# Side-chain swaps at a nanobody interface with a phasin domain protein

A helical glutamate, held by both a salt bridge and a hydrogen bond from the starting nanobody, marked the site on the target, a phasin domain-containing protein from Chlamydiota. All structures and binding effects described here were predicted, not measured.

Target sequence: MEPVNPNQPPSYNQEFNQSVELFAKSFQGYQEAGFDAQKRQYEKVMNESLTIMKQAAGAMVNSHLQNLRNQLSDDLGKYMQHPDASTKAKIQEDINQLRNSSH

Starting nanobody: DVQLVESGGGLVQPGGSLRLSCAASESIFGILRLAWYRQGPGEQRELVAVIYAPILINYADSVKGRFTISRDNAKNMVYLLMSNLRPEDTAVYYCNRTIGGPWGQGTQVTVSS

Computed backbone of the complex, before any changes:
């Protein structure tokens, strides 16, 4: 059995993709939450997911994913200021673009 | 910095079950993200499961429906319950809170075919 190399770096593409899905789940949870405390927890997960996306895209030196992640981050800010159907739709489109680009 | 020590690995037959444990050196109550990773021979380290307290869990597609991550804040423990184990699950398993390390010694899981 070949020994495992503990110094190998993680798969940043996998980390990015997982963080996109965690953002999507937490955005849905935020919209569905019945209590402000639950909404704050989902917001924390969304922000952490955006941080991990930034770290992973940076490590991959992938400017396209960096730009898409930054767009999602900006659109989340707009949604938090004015949560309505228009700002929600922009976040959903950003998530779709990230899913289509992050293989 | 919080230190995480993995344990509970061993040799198991295909179809078997195993529960891995991750003991934290400090309270995990305020830690948002905890995750299990694995690394097989000649492979990259792979994210297996992640738990965001208290509300979200996500799994790698290869383990969905078979593995369960959980945390017990009172015991400062993170668990990975692995069921229906396959030879492909053979790996060193690590728990971590960040995506870059530092990494512990891990715990070896071997599923013999």
């Amino acid at each position: 059995m070949e020994p495992v190399n503990p110094n190998q770096p993680p798969s940043y593409n996998q980390e990015f993709n997982q963080s996109v899905e965690l953002f999507a789940k937490s955005f849905q949870g935020y919209q569905e939450a019945g209590f402000d405390a639950q909404k704050r927890q989902y917001e924390k997960v969304m922000n952490e997911s955006l941080t991990i996306m930034k770290q992973a895209a940076g490590a991959m030196v992938n400017s396209h994913l960096q730009n898409l992640r930054n767009q999602l981050s900006d659109d989340l800010g707009k949604y938090m200021q004015h949560p309505d159907a228009s700002t929600k739709a922009k976040i959903q489109e950003d998530i779709n673009q990230l899913r289509n680009s992050s293989h | 910095d919080v230190q995480l020590v993995e344990s509970g690995g061993g040799l198991v037959q295909p179809g078997g079950s195993l529960r891995l444990s991750c003991a934290a050196s400090e309270s995990i109550f305020g830690i948002l993200r905890l995750a299990w990773y694995r690394q097989g021979p000649g492979e990259q380290r792979e994210l297996v499961a992640v738990i965001y307290a208290p509300i979200l869990i996500n799994y790698a597609d290869s383990v969905k429906g078979r593995f369960t991550i959980s945390r017990d804040n009172a015991k400062n423990m993170v668990y990975l319950l692995m069921s229906n184990l396959r030879p492909e699950d053979t790996a060193v398993y690590y728990c971590n809170r960040t995506i870059g390390g530092p990494w512990g010694q891990g715990t070896q899981v071997t599923v013999s075919s």

Residues were numbered sequentially along each chain, not by an antibody scheme. The glutamate, target E15, paired with binder R33 and Y37, while CDR2 lay across target L22, Y42 and V45. Each step modified the running best, and its swaps were carried forward only where stated.

## The CDR loops on the target helices

Step 1 combined L32→I in CDR1 with Y52→H in CDR2. L32 had touched target K44 and E48, and Y52 had rested on target L22, V45 and E48. Against the starting design, the pair likely lost on binding. No reliable pose emerged, so neither swap could be singled out.

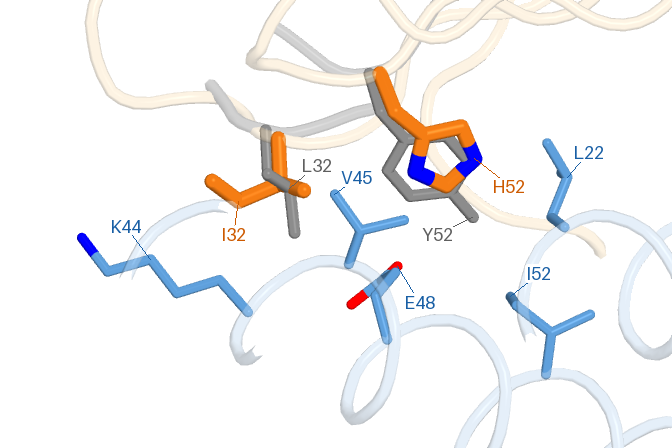
Y52→H and L32→I near target L22, K44, V45 and E48, with old side chains gray, new ones orange and target residues blue. The close-ups each come from a single predicted structure, whose polar contacts are dashed; a bond that most other predictions lack is treated as absent in the text.

Step 2 paired L32→V, beside target K44 and E48, with G100→L in CDR3, where glycine had made no stable contact. In this variant, the predicted interaction was strengthened, and both swaps were kept. V32 added target V45, and L100 reached target Y12 and Q55. The added nonpolar packing may have outweighed the loss of hydrogen bonds to target Q14 and K25.

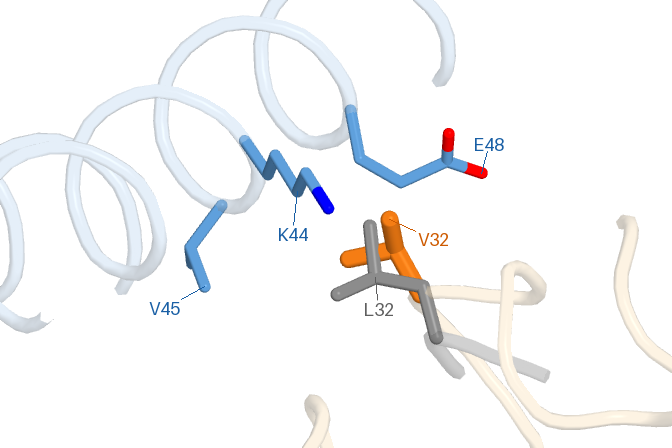
L32→V beside target K44, V45 and E48.

Step 3 introduced R33→T in CDR1 and Y52→V. R33 had formed the salt bridge to target E15 and touched E48 and I52, while Y52 had covered target L22, V45 and E48. With these swaps, predicted binding appeared greatly diminished. The complex could not be modelled reliably, plausibly because both a charge pair and a broad aromatic surface were gone.

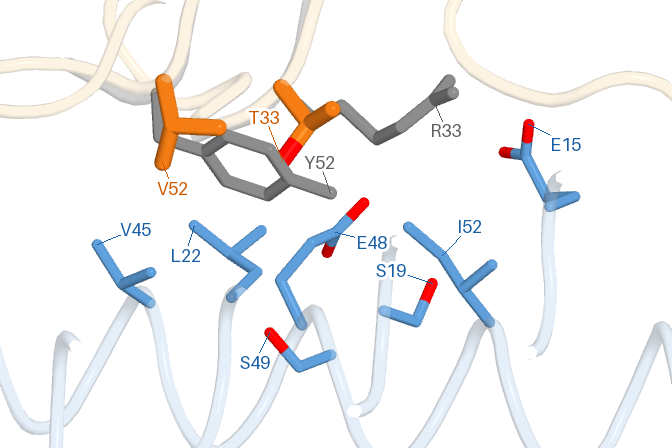
Y52→V and R33→T among target E15, L22, V45, E48 and I52.

Step 4 made the single swap L100→A, where leucine had lain against target Y12 and Q55. When it entered the running best, computed binding was weakened. Alanine only grazed Q55, and neighboring binder I99 lost target I52, suggesting that the reach of leucine mattered here.

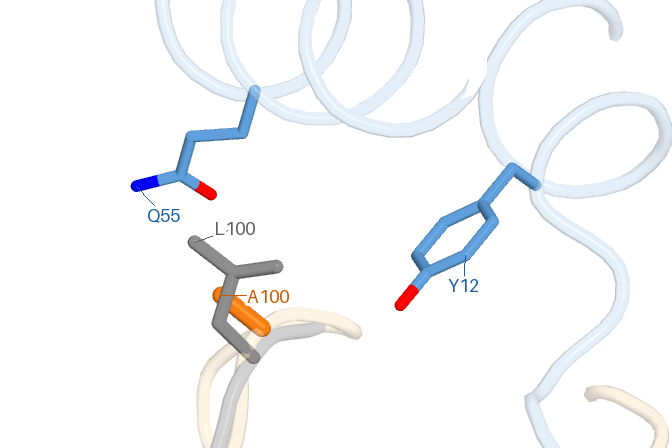
L100→A beside target Y12 and Q55.

Step 5 applied Y52→G to the ring that had covered target L22, V45 and E48. The predicted binding outlook was negative. Glycine made no lasting contact, and binder I55 lost target Q41 and Y42. The tyrosine probably both filled this largely nonpolar patch and steadied the loop.

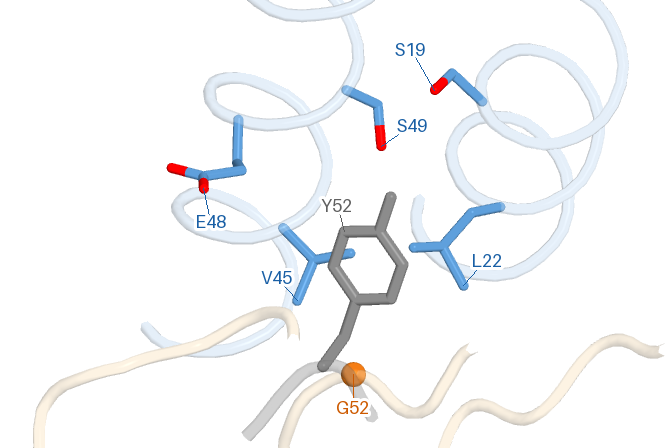
Y52→G near target L22, V45 and E48.

Step 6 tested V32→I, adding a carbon to a side chain that had touched target K44, V45 and E48. Against the running best, it was predicted to lose on binding. Isoleucine met the same residues, so the contacts did not explain the result.

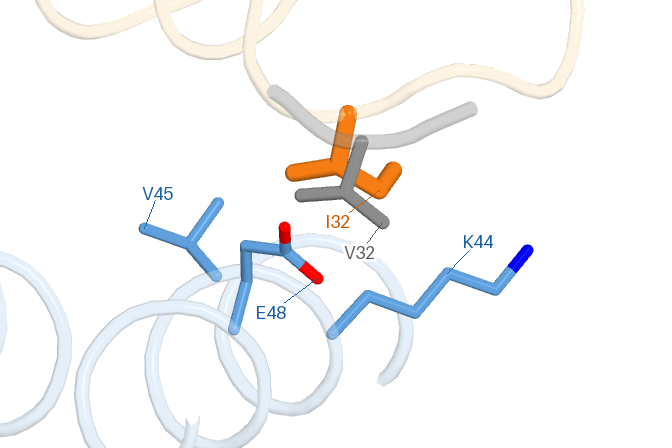
V32→I beside target K44, V45 and E48.

## CDR2 and the adjoining CDR1 residues

Step 7 placed L56→Y in CDR2, where leucine had been touching target K25 and S26. The modelled interaction was strengthened, and the swap joined the running best. Tyrosine kept those contacts, extended to target L22, Y42 and V45, and hydrogen-bonded to the K25 backbone. A ring with a polar tip probably suited a nonpolar surface bordered by an accessible backbone.

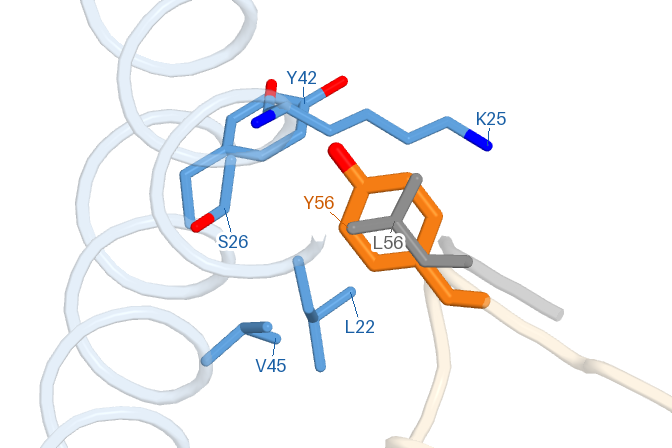
L56→Y among target L22, K25, S26, Y42 and V45.

Step 8 joined V32→D with R33→F. Valine had contacted target K44, V45 and E48, and arginine had paired with target E15 while leaning on E48 and I52. In the presence of both swaps, predicted binding appeared sharply diminished. No dependable pose was found. Removing a positive charge and adding a negative one likely suited the target's glutamates poorly.

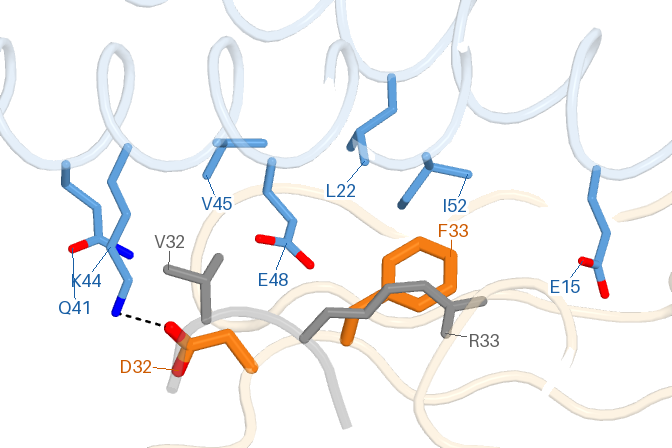
R33→F and V32→D near target E15, K44, V45, E48 and I52.

Step 9 brought A53→L and N58→R into CDR2, at positions that then lacked stable target contacts. When they were introduced, computed binding improved, and both were retained. L53 settled against target Q41, K44 and V45, and R58 against target Q18. The longer side chains apparently reached additional surface, although their contributions were not separated.

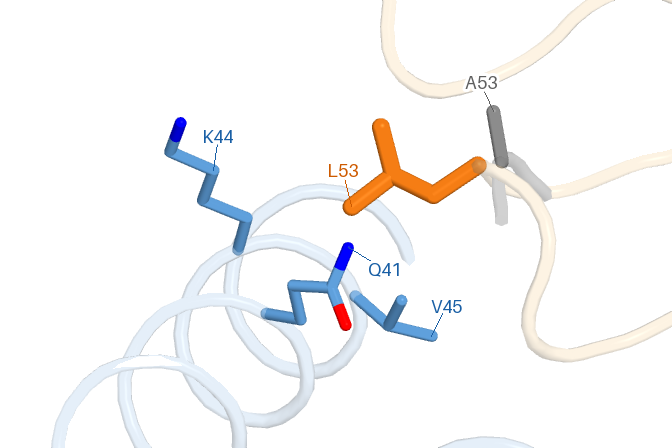
A53→L beside target Q41, K44 and V45.

Step 10 combined L53→W, I55→K and Y56→W. On the target, L53 had touched Q41, K44 and V45; I55 had touched Q41, Y42 and V45; and Y56 had touched L22 and K25. The predicted binding outlook was strongly negative. The nanobody shifted, and although both tryptophans found contacts, K55 held none and framework hydrogen bonds to target N5 and P9 were lost. Excess bulk, or a charge on a nonpolar patch, may have displaced it.

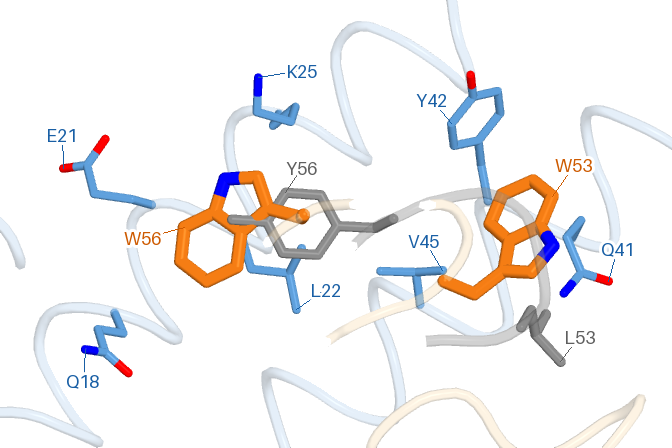
Y56→W and L53→W near target Q18, L22, K25, Q41, Y42 and V45.

Step 11 made Y52→N and Y56→L. The former ring had lain on target L22, V45 and E48, and the latter on L22 and K25. Against the running best, the pair was expected to lose heavily on binding. Its placement was uncertain, consistent with a need for aromatic cover around target L22.

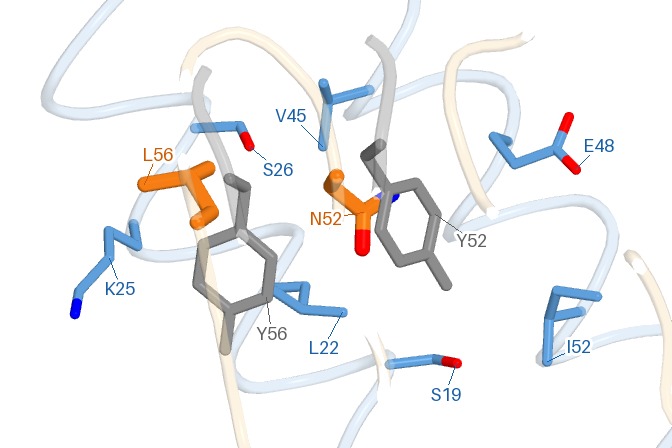
Y52→N and Y56→L among target L22, K25, V45 and E48.

Step 12 replaced the same tyrosines flanking target L22, through Y52→V and Y56→I, and added R58→K at the contact with target Q18. In this variant, the computed interaction was greatly weakened. Again no trustworthy pose resulted. Hydrophobicity alone seemed not to substitute for the rings, though the lysine may also have contributed.

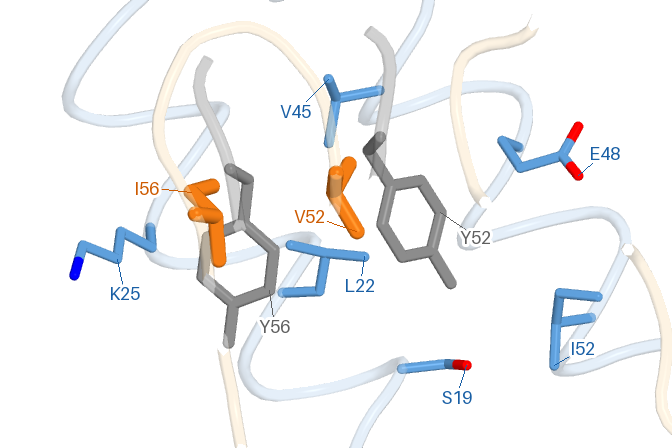
Y52→V and Y56→I near target L22, K25, V45 and E48.

## The CDR2 tip and the CDR3 flank

Step 13 paired I55→L with R97→K in CDR3. I55 had rested on target Q41, Y42 and V45, whereas R97 had only brushed target E48. Predicted binding appeared essentially unaffected, and the running best stayed as it was. L55 kept Q41 and Y42, and K97 remained marginal, as might be expected of swaps that conserved chemistry.

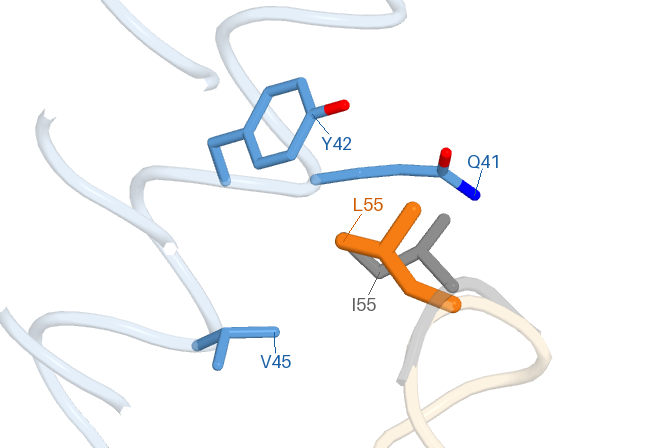
I55→L beside target Q41, Y42 and V45.

Step 14 combined V32→I, L53→N and R58→Y. On the target, V32 had met K44, V45 and E48; L53 had met Q41, K44 and V45; and R58 had met Q18. When these swaps were introduced, modelled binding was severely weakened. I32 kept the same partners, the N53 backbone hydrogen-bonded to target Q41, and Y58 bonded to target Q14 while still touching Q18. The new bonds apparently could not offset the lost leucine packing and an isoleucine already unfavorable alone.

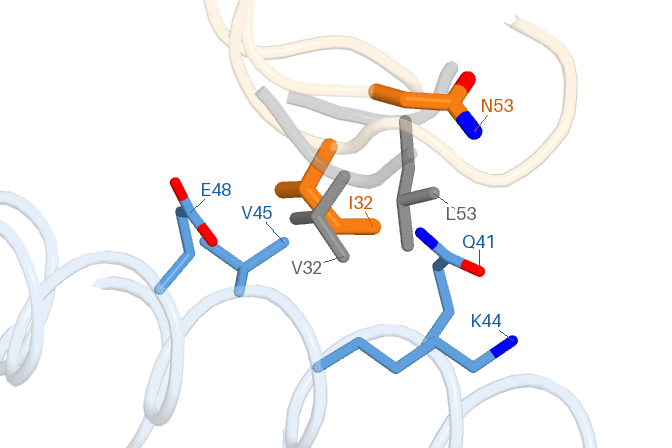
V32→I and L53→N near target Q41, K44, V45 and E48.

Step 15 made P54→E, I55→L and T98→D. P54 had skimmed target Q41, I55 had covered target Q41, Y42 and V45, and T98 in CDR3 had grazed target I52 and Q55. The predicted binding outlook was positive, and all three were carried forward. D98 hydrogen-bonded to Q55, L55 retained Q41 and Y42, and E54 had no persistent partner. The carboxylate–amide bond offered a plausible explanation, but no variant isolated it.

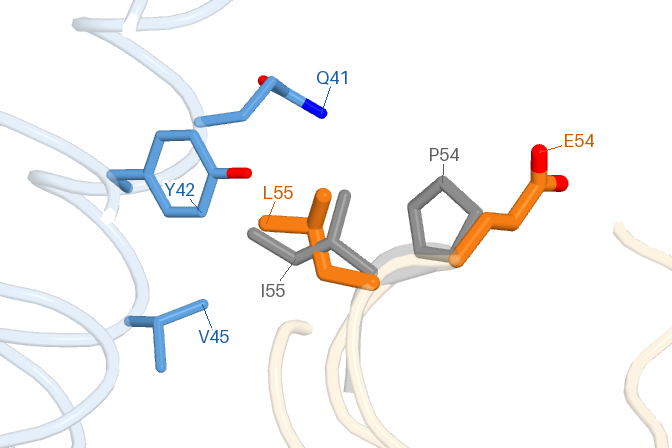
I55→L and P54→E beside target Q41, Y42 and V45.

Step 16 coupled L55→H with L100→F. L55 had touched target Q41 and Y42, and L100 had touched target Y12 and Q55. Against the running best, the pair was predicted to lose on binding by a wide margin. F100 kept its partners and added target A59, but H55 disengaged, and binder V32 and L53 lost some packing. This suggested a poor fit for the more polar histidine, without excluding a cost from phenylalanine.

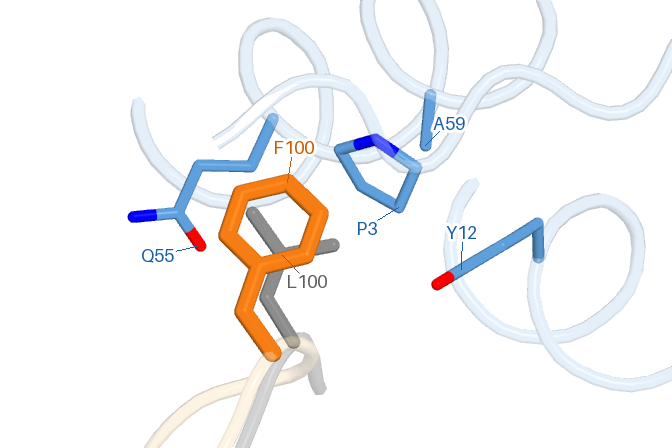
L100→F near target Y12, Q55 and A59.

## The whole interface

The best design was that of step 15. It had a confidently modelled interface and was predicted to bind far better than the start. It carried L32→V, A53→L, P54→E, I55→L, L56→Y, N58→R, T98→D and G100→L.

Final nanobody: DVQLVESGGGLVQPGGSLRLSCAASESIFGIVRLAWYRQGPGEQRELVAVIYLELYIRYADSVKGRFTISRDNAKNMVYLLMSNLRPEDTAVYYCNRDILGPWGQGTQVTVSS

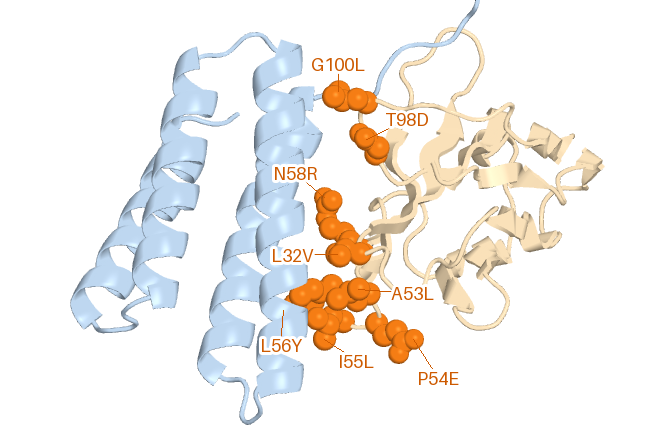
The final complex, with the target pale blue, the binder pale orange and side chains that differ from the start as orange spheres.

The predictions favored a binder that covered target L22, Y42 and V45 with tyrosines at 52 and 56, supported by valine at 32, leucine at 53, and leucine or isoleucine at 55. They favored keeping binder R33 opposite target E15, although it was never swapped alone, and placing leucine at 100 against target Y12 and Q55. Binder R58 and D98, each adopted alongside other swaps, supplied polar partners for target Q18 and Q55. Unchanged framework residues Y37, Q44, R45 and W103 held the target loop around P10.

The predictions disfavored removing the ring at 52, shortening the leucine at 100 and enlarging the valine at 32 to isoleucine. They also went against combinations that made CDR1 more acidic, put polar side chains at 53 or 55, or loaded CDR2 with tryptophans.